The target is an NHL repeat-containing protein from Rotaria.

Target sequence: MDDRGFLYVTDWQGYQVRRWQVGETQGTVVAGGNESGNRLDQLNNPRKIFVDRDRSVYVSDWNNHRVMKWVEGAKEGIVVAGGNGIGDSLSQLSKPEGVVVDQLGTVYVADRLNHRIMRWLKGATEGQILVGGKGAGSEPDQLNEPIGLSFDRYGNLFVVDAYNHRVQKFEIY

Starting binder sequence: MSELEEIEEMIEIMKLVIKIMKQIPKNGKFSITHVDEDGEQRFIVDSVKDDDDDDDDDEYYIYQLKKAEKKLDFLLKIREELQ

Predicted structure:
Amino acid sequence: MDDRGFLYVTDWQGYQVRRWQVGETQGTVVAGGNESGNRLDQLNNPRKIFVDRDRSVYVSDWNNHRVMKWVEGAKEGIVVAGGNGIGDSLSQLSKPEGVVVDQLGTVYVADRLNHRIMRWLKGATEGQILVGGKGAGSEPDQLNEPIGLSFDRYGNLFVVDAYNHRVQKFEIY
Amino acid sequence: MSELEEIEEMIEIMKLVIKIMKQIPKNGKFSITHVDEDGEQRFIVDSVKDDDDDDDDDEYYIYQLKKAEKKLDFLLKIREELQ
Repeated sequence: MDDRGFLYVTDWQGYQVRRWQVGETQGTVVAGGNESGNRLDQLNNPRKIFVDRDRSVYVSDWNNHRVMKWVEGAKEGIVVAGGNGIGDSLSQLSKPEGVVVDQLGTVYVADRLNHRIMRWLKGATEGQILVGGKGAGSEPDQLNEPIGLSFDRYGNLFVVDAYNHRVQKFEIY
Repeated sequence: MSELEEIEEMIEIMKLVIKIMKQIPKNGKFSITHVDEDGEQRFIVDSVKDDDDDDDDDEYYIYQLKKAEKKLDFLLKIREELQ
């Protein structure tokens, strides 16, 4: 069977991420799937994912205010950002959405209700504010409920600034 | 890989996307991401609009399903032209 990649289904109300190999008849749960909750084997309304080259799945665990990493085959995830309750401190997230991860394992997350983009270096207990965190607004250094993140091939970060109806580009180096 | 082989792969991906969508309730909230063998990932389906997270997404689900079905029909027509 040719390896044509995988489809990942993030099921918000099924509290799981399920993976299909192209050509498969059934999918495999790769994150969550143990009812809703905040244990390390659970998710609560997962929203966005990022899949790294080792097929680890990073999940914005929206109602638990954390980003989880599930190594392929793992029975539980690892908290890689947030997970210290809802709030706006550097160790917290509030309803995280978009997640992207760079080659060093740095996690970038759209911290939706704090109107900011955060990054967590691998192993860090606190994040850093890249942009926003100055209240909701449309000024160039403000965001309003950002949801989407992506990198281009040059390493620039693109942010979907949803309630300002714009996409912003940030050079990260 | 030939152009025909690329089209055949996309046809199989879209068939699977449609099959998965039909297994989920029309008011389900989910997204589908394709990650290819090179690790490139792209967003295929979101049953909820990017700026909308409330309960009335049934119309958007139906729109997304129809869009996927049109994509498959288009790919099948291209395959016929390449044969």

All structures and binding effects described here were computed, and none was measured.

The first candidate combined E12D and E37P and gave a predicted gain. In the binder's first helix, E12 had only grazed target V22, whereas the shorter D12 packed against target R4 and V22 and formed a salt bridge with the arginine. In a binder loop, P37 settled against target D3, R4 and G5, a stretch that E37 had hardly reached. A well-placed carboxylate and a rigid ring both plausibly suited this target loop, though their contributions could not be separated. The candidate became the working design.

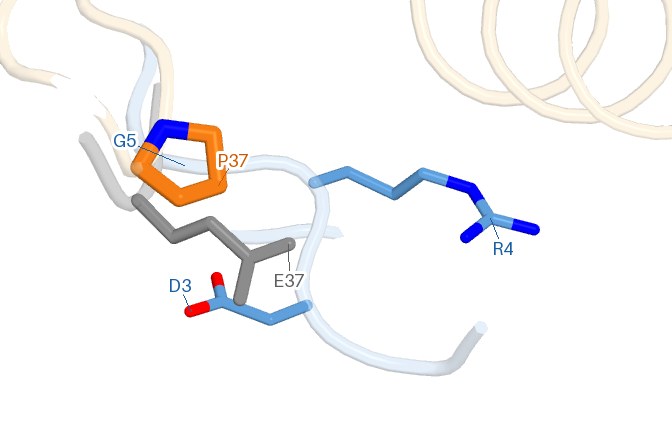
Binder mutation E37P beside target D3, R4 and G5, with the old side chain in gray, the new one in orange and target residues in blue. These views use one predicted model apiece and draw its polar contacts as dashes; the description keeps to bonds found in a majority of the models.

With M1Q, D12G and F30I, predicted affinity decreased. Binder position 1 had no steady contact in either form. Glycine at 12 gave up the salt bridge and packing with target R4, while I30, in the binder's first strand, kept the phenylalanine's contact with target V9 and added D11. Binder K19 also lost its hydrogen bond to the backbone of target E24. Removing the aspartate, and putting flexible glycine in a helix, was a likely cost. The working design was kept.

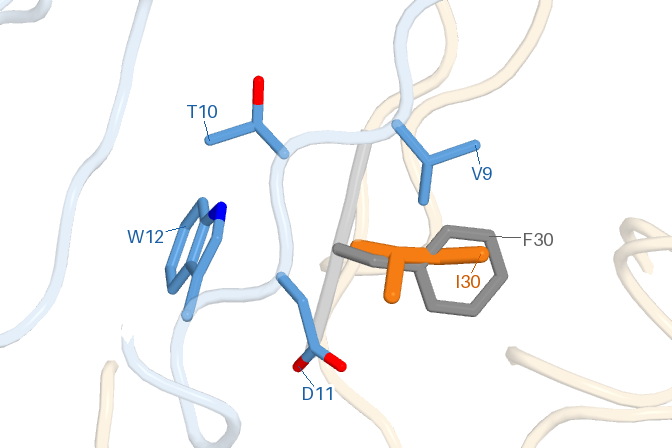
Binder mutation F30I with target V9, T10, D11 and W12.

K19Q, I24Y and Q41N together had a positive predicted effect. Just past the binder's first helix, I24 had scarcely met target V9, but the larger tyrosine packed on both V9 and D11. Binder Q19 preserved the hydrogen bond to the backbone of target E24, and N41 preserved the glutamine's contacts with target F50 and V51. The tyrosine's added surface was the most visible explanation, although it was not tested alone and binder I32 lost contact with target V9. All three mutations were carried forward.

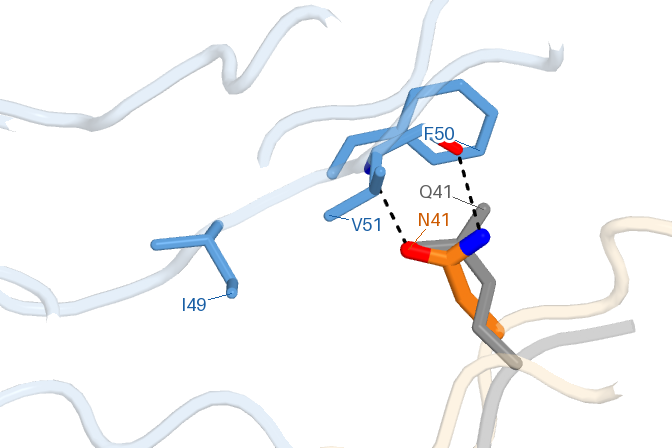
Binder mutation Q41N with target I49, F50 and V51.

Predicted binding was essentially unchanged by D36E and E40D, which were not adopted. Both swaps kept a negative charge in the loop after the binder's first strand. Position 36 brushed target G5 at either length, and shortening 40 removed only a faint contact with target R53.

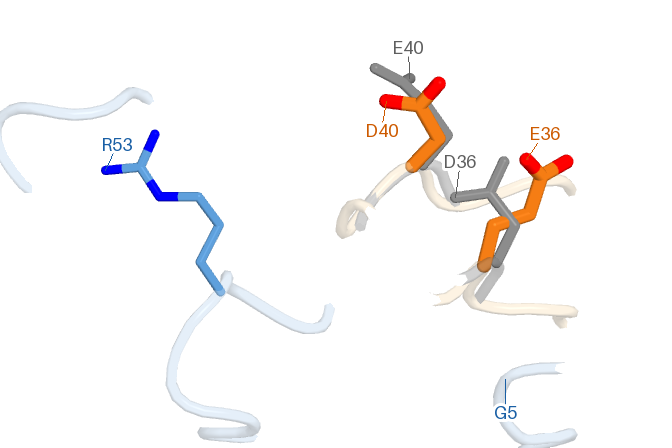
Binder mutations E40D and D36E with target G5 and R53.

The next candidate carried H34Y, D46N and V48A, with a neutral predicted effect. In the binder's first strand, Y34 reproduced the histidine's hydrogen bond to the backbone of target R4 and its packing on L7, and also reached G5. Binder position 46 remained at the fringe of target W12, while alanine at 48 surrendered most of the valine's contact with that ring. Either these differences were minor or they offset one another, and the working design stood.

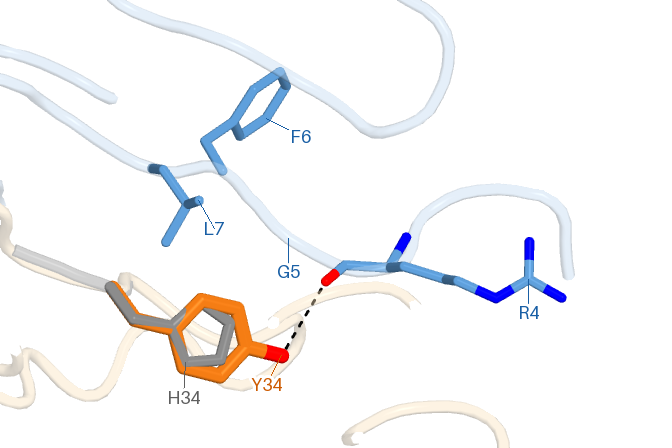
Binder mutation H34Y with target R4, G5, F6 and L7.

Q23D with I32M also left predicted affinity about where it had been. The flexible methionine in the binder's strand touched target V9 as well as L7, and neighbouring S31 gained a hydrogen bond to the backbone of target R47. Against that, D23 lost the glutamine's bond to the backbone of target T25, and binder I13 and L16 shed some packing. Gains along the strand may have balanced losses along the helix. Neither mutation was retained.

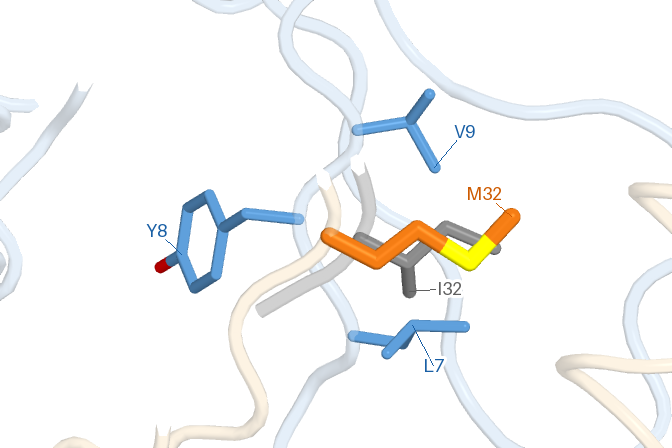
Binder mutation I32M with target L7, Y8 and V9.

A large predicted loss followed I20S, K29Q and N41D, and the candidate was set aside. The complex could not be modelled with confidence, so only the old contacts offered clues. Binder I20 had rested on the hydrophobic patch of target L7, V9 and W20, K29 had lain against target W12 and Q13, and N41 against target F50 and V51. A small, polar serine would be expected to cover the patch poorly, but the other mutations could have shared the blame.

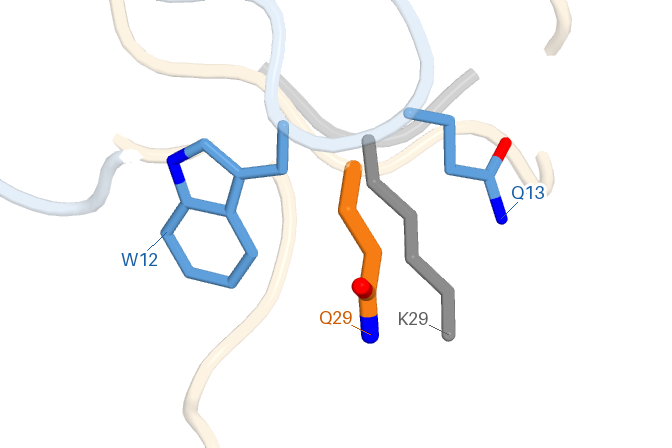
Binder mutation K29Q with target W12 and Q13.

Predicted binding was weaker with I20R, Q23H and N41F. Arginine at binder position 20 still reached target V9 and W20 but no longer L7, and it brought a charge to a nonpolar surface. Binder H23 and F41 made no steady contacts, and binder Q19 lost its hydrogen bond to target E24. The pattern suggested a helix that sat less well on the target, and the working design remained as it was.

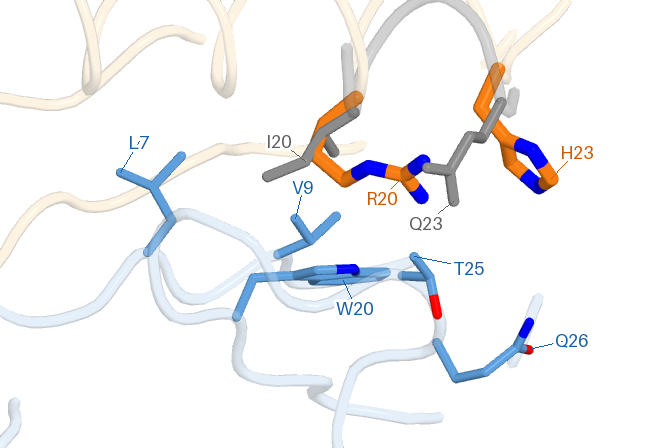
Binder mutations I20R and Q23H with target L7, V9, W20, T25 and Q26.

The combination of E8M, D12G and L16I had a negative predicted effect and was dropped. Binder position 8 stayed marginal to target R4, while G12 again forfeited the salt bridge with it. I16 kept the leucine's contacts with target L7, W20 and V22 but missed Q21, and binder D51 came close to the like charge of target E97. Glycine at 12 had now featured in two predicted losses, although here the β-branched isoleucine may also have fitted the helix less well.

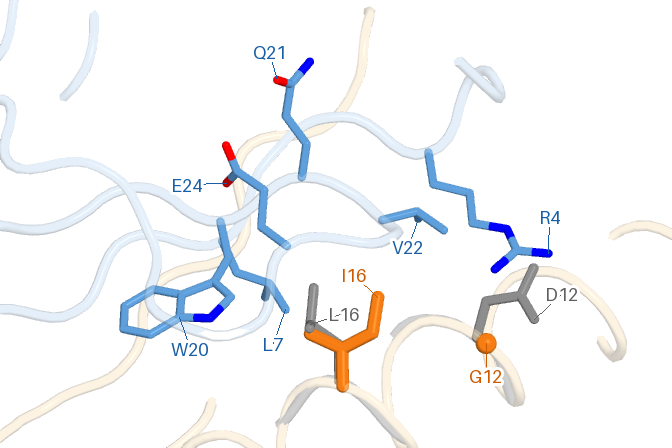
Binder mutations L16I and D12G with target R4, L7, W20, Q21, V22 and E24.

Q19K and D36S produced no appreciable predicted change and were not kept. Lysine, like glutamine, could donate a hydrogen bond to the backbone of target E24, and serine skimmed target G5 as aspartate had. Binder Q23 lost its bond to target T25 and binder N41 its packing on target V51, with no evident net penalty.

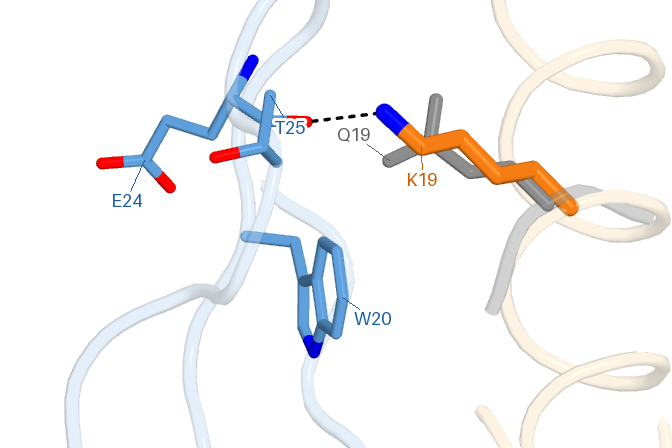
Binder mutation Q19K with target W20, E24 and T25.

For E8K, K29R and G39P, predicted affinity held level, so the working design was retained. Binder K8 lost a faint contact with target R4. R29 behaved like the lysine, packing on target W12 and Q13 and bonding to W12 backbone to backbone, while binder P39 found target D152 and R153. The salt bridge between binder D12 and target R4 disappeared, so either the new packing compensated or that bridge mattered less than the glycine candidates had implied.

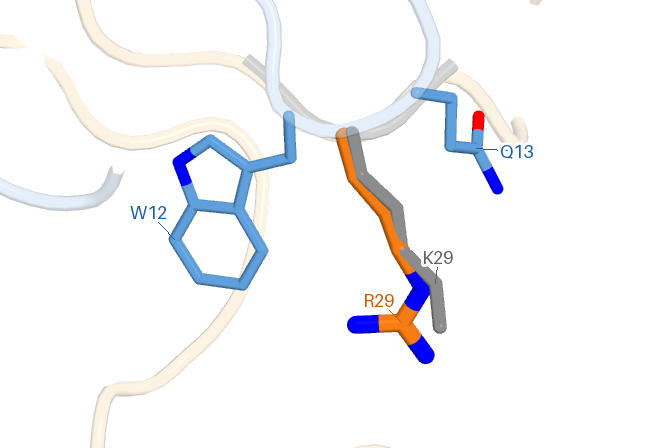
Binder mutation K29R with target W12 and Q13.

F30H, T33S and P37E brought a predicted loss and were discarded. Binder H30 still met target V9, though with a more polar ring. S33 kept its backbone pairing with target Y8 but, lacking the threonine's methyl group, no longer packed on target I49. E37 retained only traces of the proline's contact with the target loop around R4. Any of these reductions in nonpolar contact could have contributed.

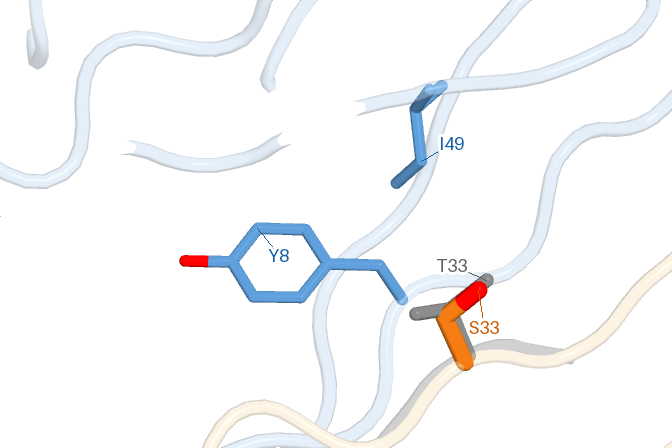
Binder mutation T33S with target Y8 and I49.

Predicted affinity increased with E9M, N41E and K49P. Binder M9 packed on target R4 as the glutamate had, E41 abandoned the asparagine's contacts with target F50 and V51, and position 49 made no steady contact before or after. These direct contacts did not explain the gain. Elsewhere, binder I13 reached target L7 and binder D50 formed a salt bridge with target K48, perhaps because the adjacent proline stiffened its loop, while binder T33 lost target I49. This candidate became the working design.

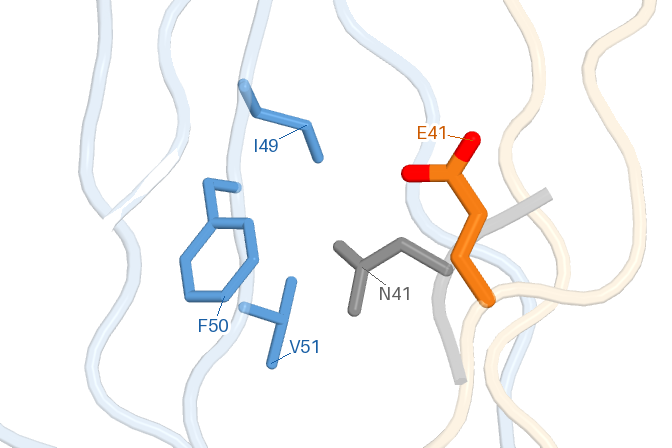
Binder mutation N41E with target I49, F50 and V51.

With I20L, N27I and D36N, predicted binding was much weaker, and the mutations were rejected. Binder positions 27 and 36 stayed peripheral, near target Q13 and G5 respectively. L20 held target L7 and W20 but lost V9, and binder I13, L16 and Q19 each lost a contact along the same helix. Since leucine is about as hydrophobic as isoleucine, side-chain shape seemed to matter at 20, although the mutation was not isolated.

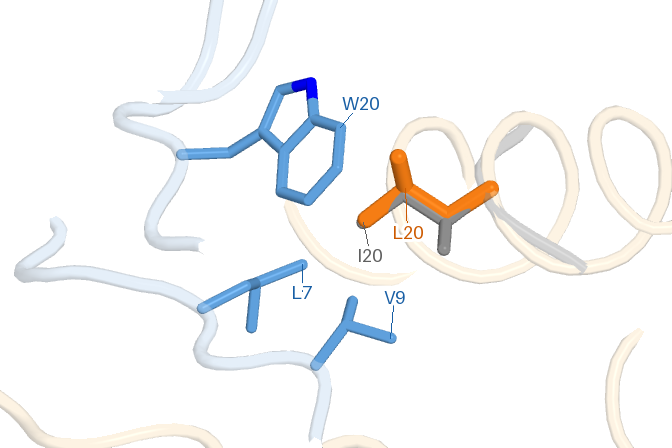
Binder mutation I20L with target L7, V9 and W20.

Q19K, H34Y and P37E together made little predicted difference, and the working design stayed. Binder K19 and Y34 again preserved the hydrogen bonds to the backbone of target E24 and R4, respectively. E37 packed only on target D3, and binder I13 and Q23 lost contacts. The proline therefore appeared dispensable in this setting, possibly because the tyrosine covered target G5.

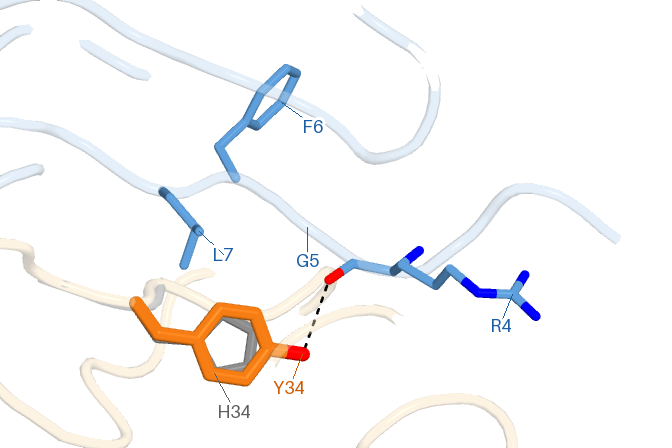
Binder mutation H34Y with target R4, G5, F6 and L7.

The best design overall carried E9M, E12D, K19Q, I24Y, E37P, Q41E and K49P. Its interface was modelled with confidence, and its predicted binding was much stronger than that of the starting binder.

Final binder sequence: MSELEEIEMMIDIMKLVIQIMKQYPKNGKFSITHVDPDGEERFIVDSVPDDDDDDDDDEYYIYQLKKAEKKLDFLLKIREELQ

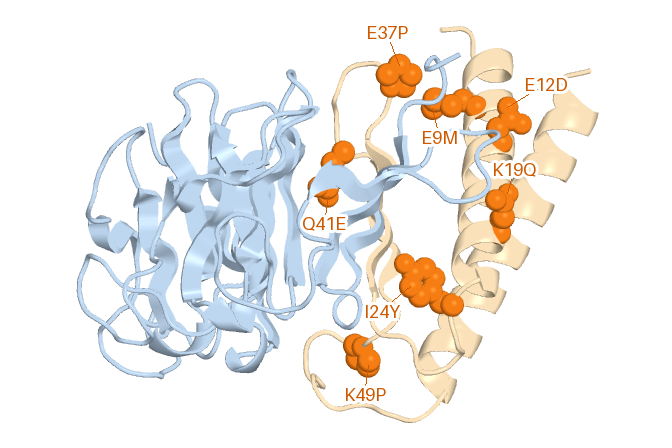
The final complex, with the target in pale blue, the binder in pale orange and side chains that differ from the start as orange spheres.

For this target, the predictions favored a binder that paired with an exposed strand and covered the hydrophobic patch beside it. Binder K29, S31, T33 and V35 made backbone hydrogen bonds to target W12, T10, Y8 and F6, respectively. Nonpolar binder I13, L16, V17, I20, F30 and I32 together covered target L7, V9 and W20. Isoleucine at 20 looked especially important, since every candidate with serine, arginine or leucine there fared worse.

Around that core, the predictions favored aspartate at binder position 12 facing target R4, tyrosine at 24 packing on target V9 and hydrogen-bonding to D11, and, less firmly, proline at 37. Acidic binder E40, D50 and D53 paired with basic target residues R53, K48, R47 and R112, although D53 also lay near target E97. Binder position 19 accepted glutamine or lysine as a hydrogen-bond donor, 34 accepted histidine or tyrosine, and 41 needed no direct contact. The changes to avoid, judging from mutations made in groups, were glycine at 12 and any substitution that thinned or reshaped the helix's packing on the hydrophobic patch.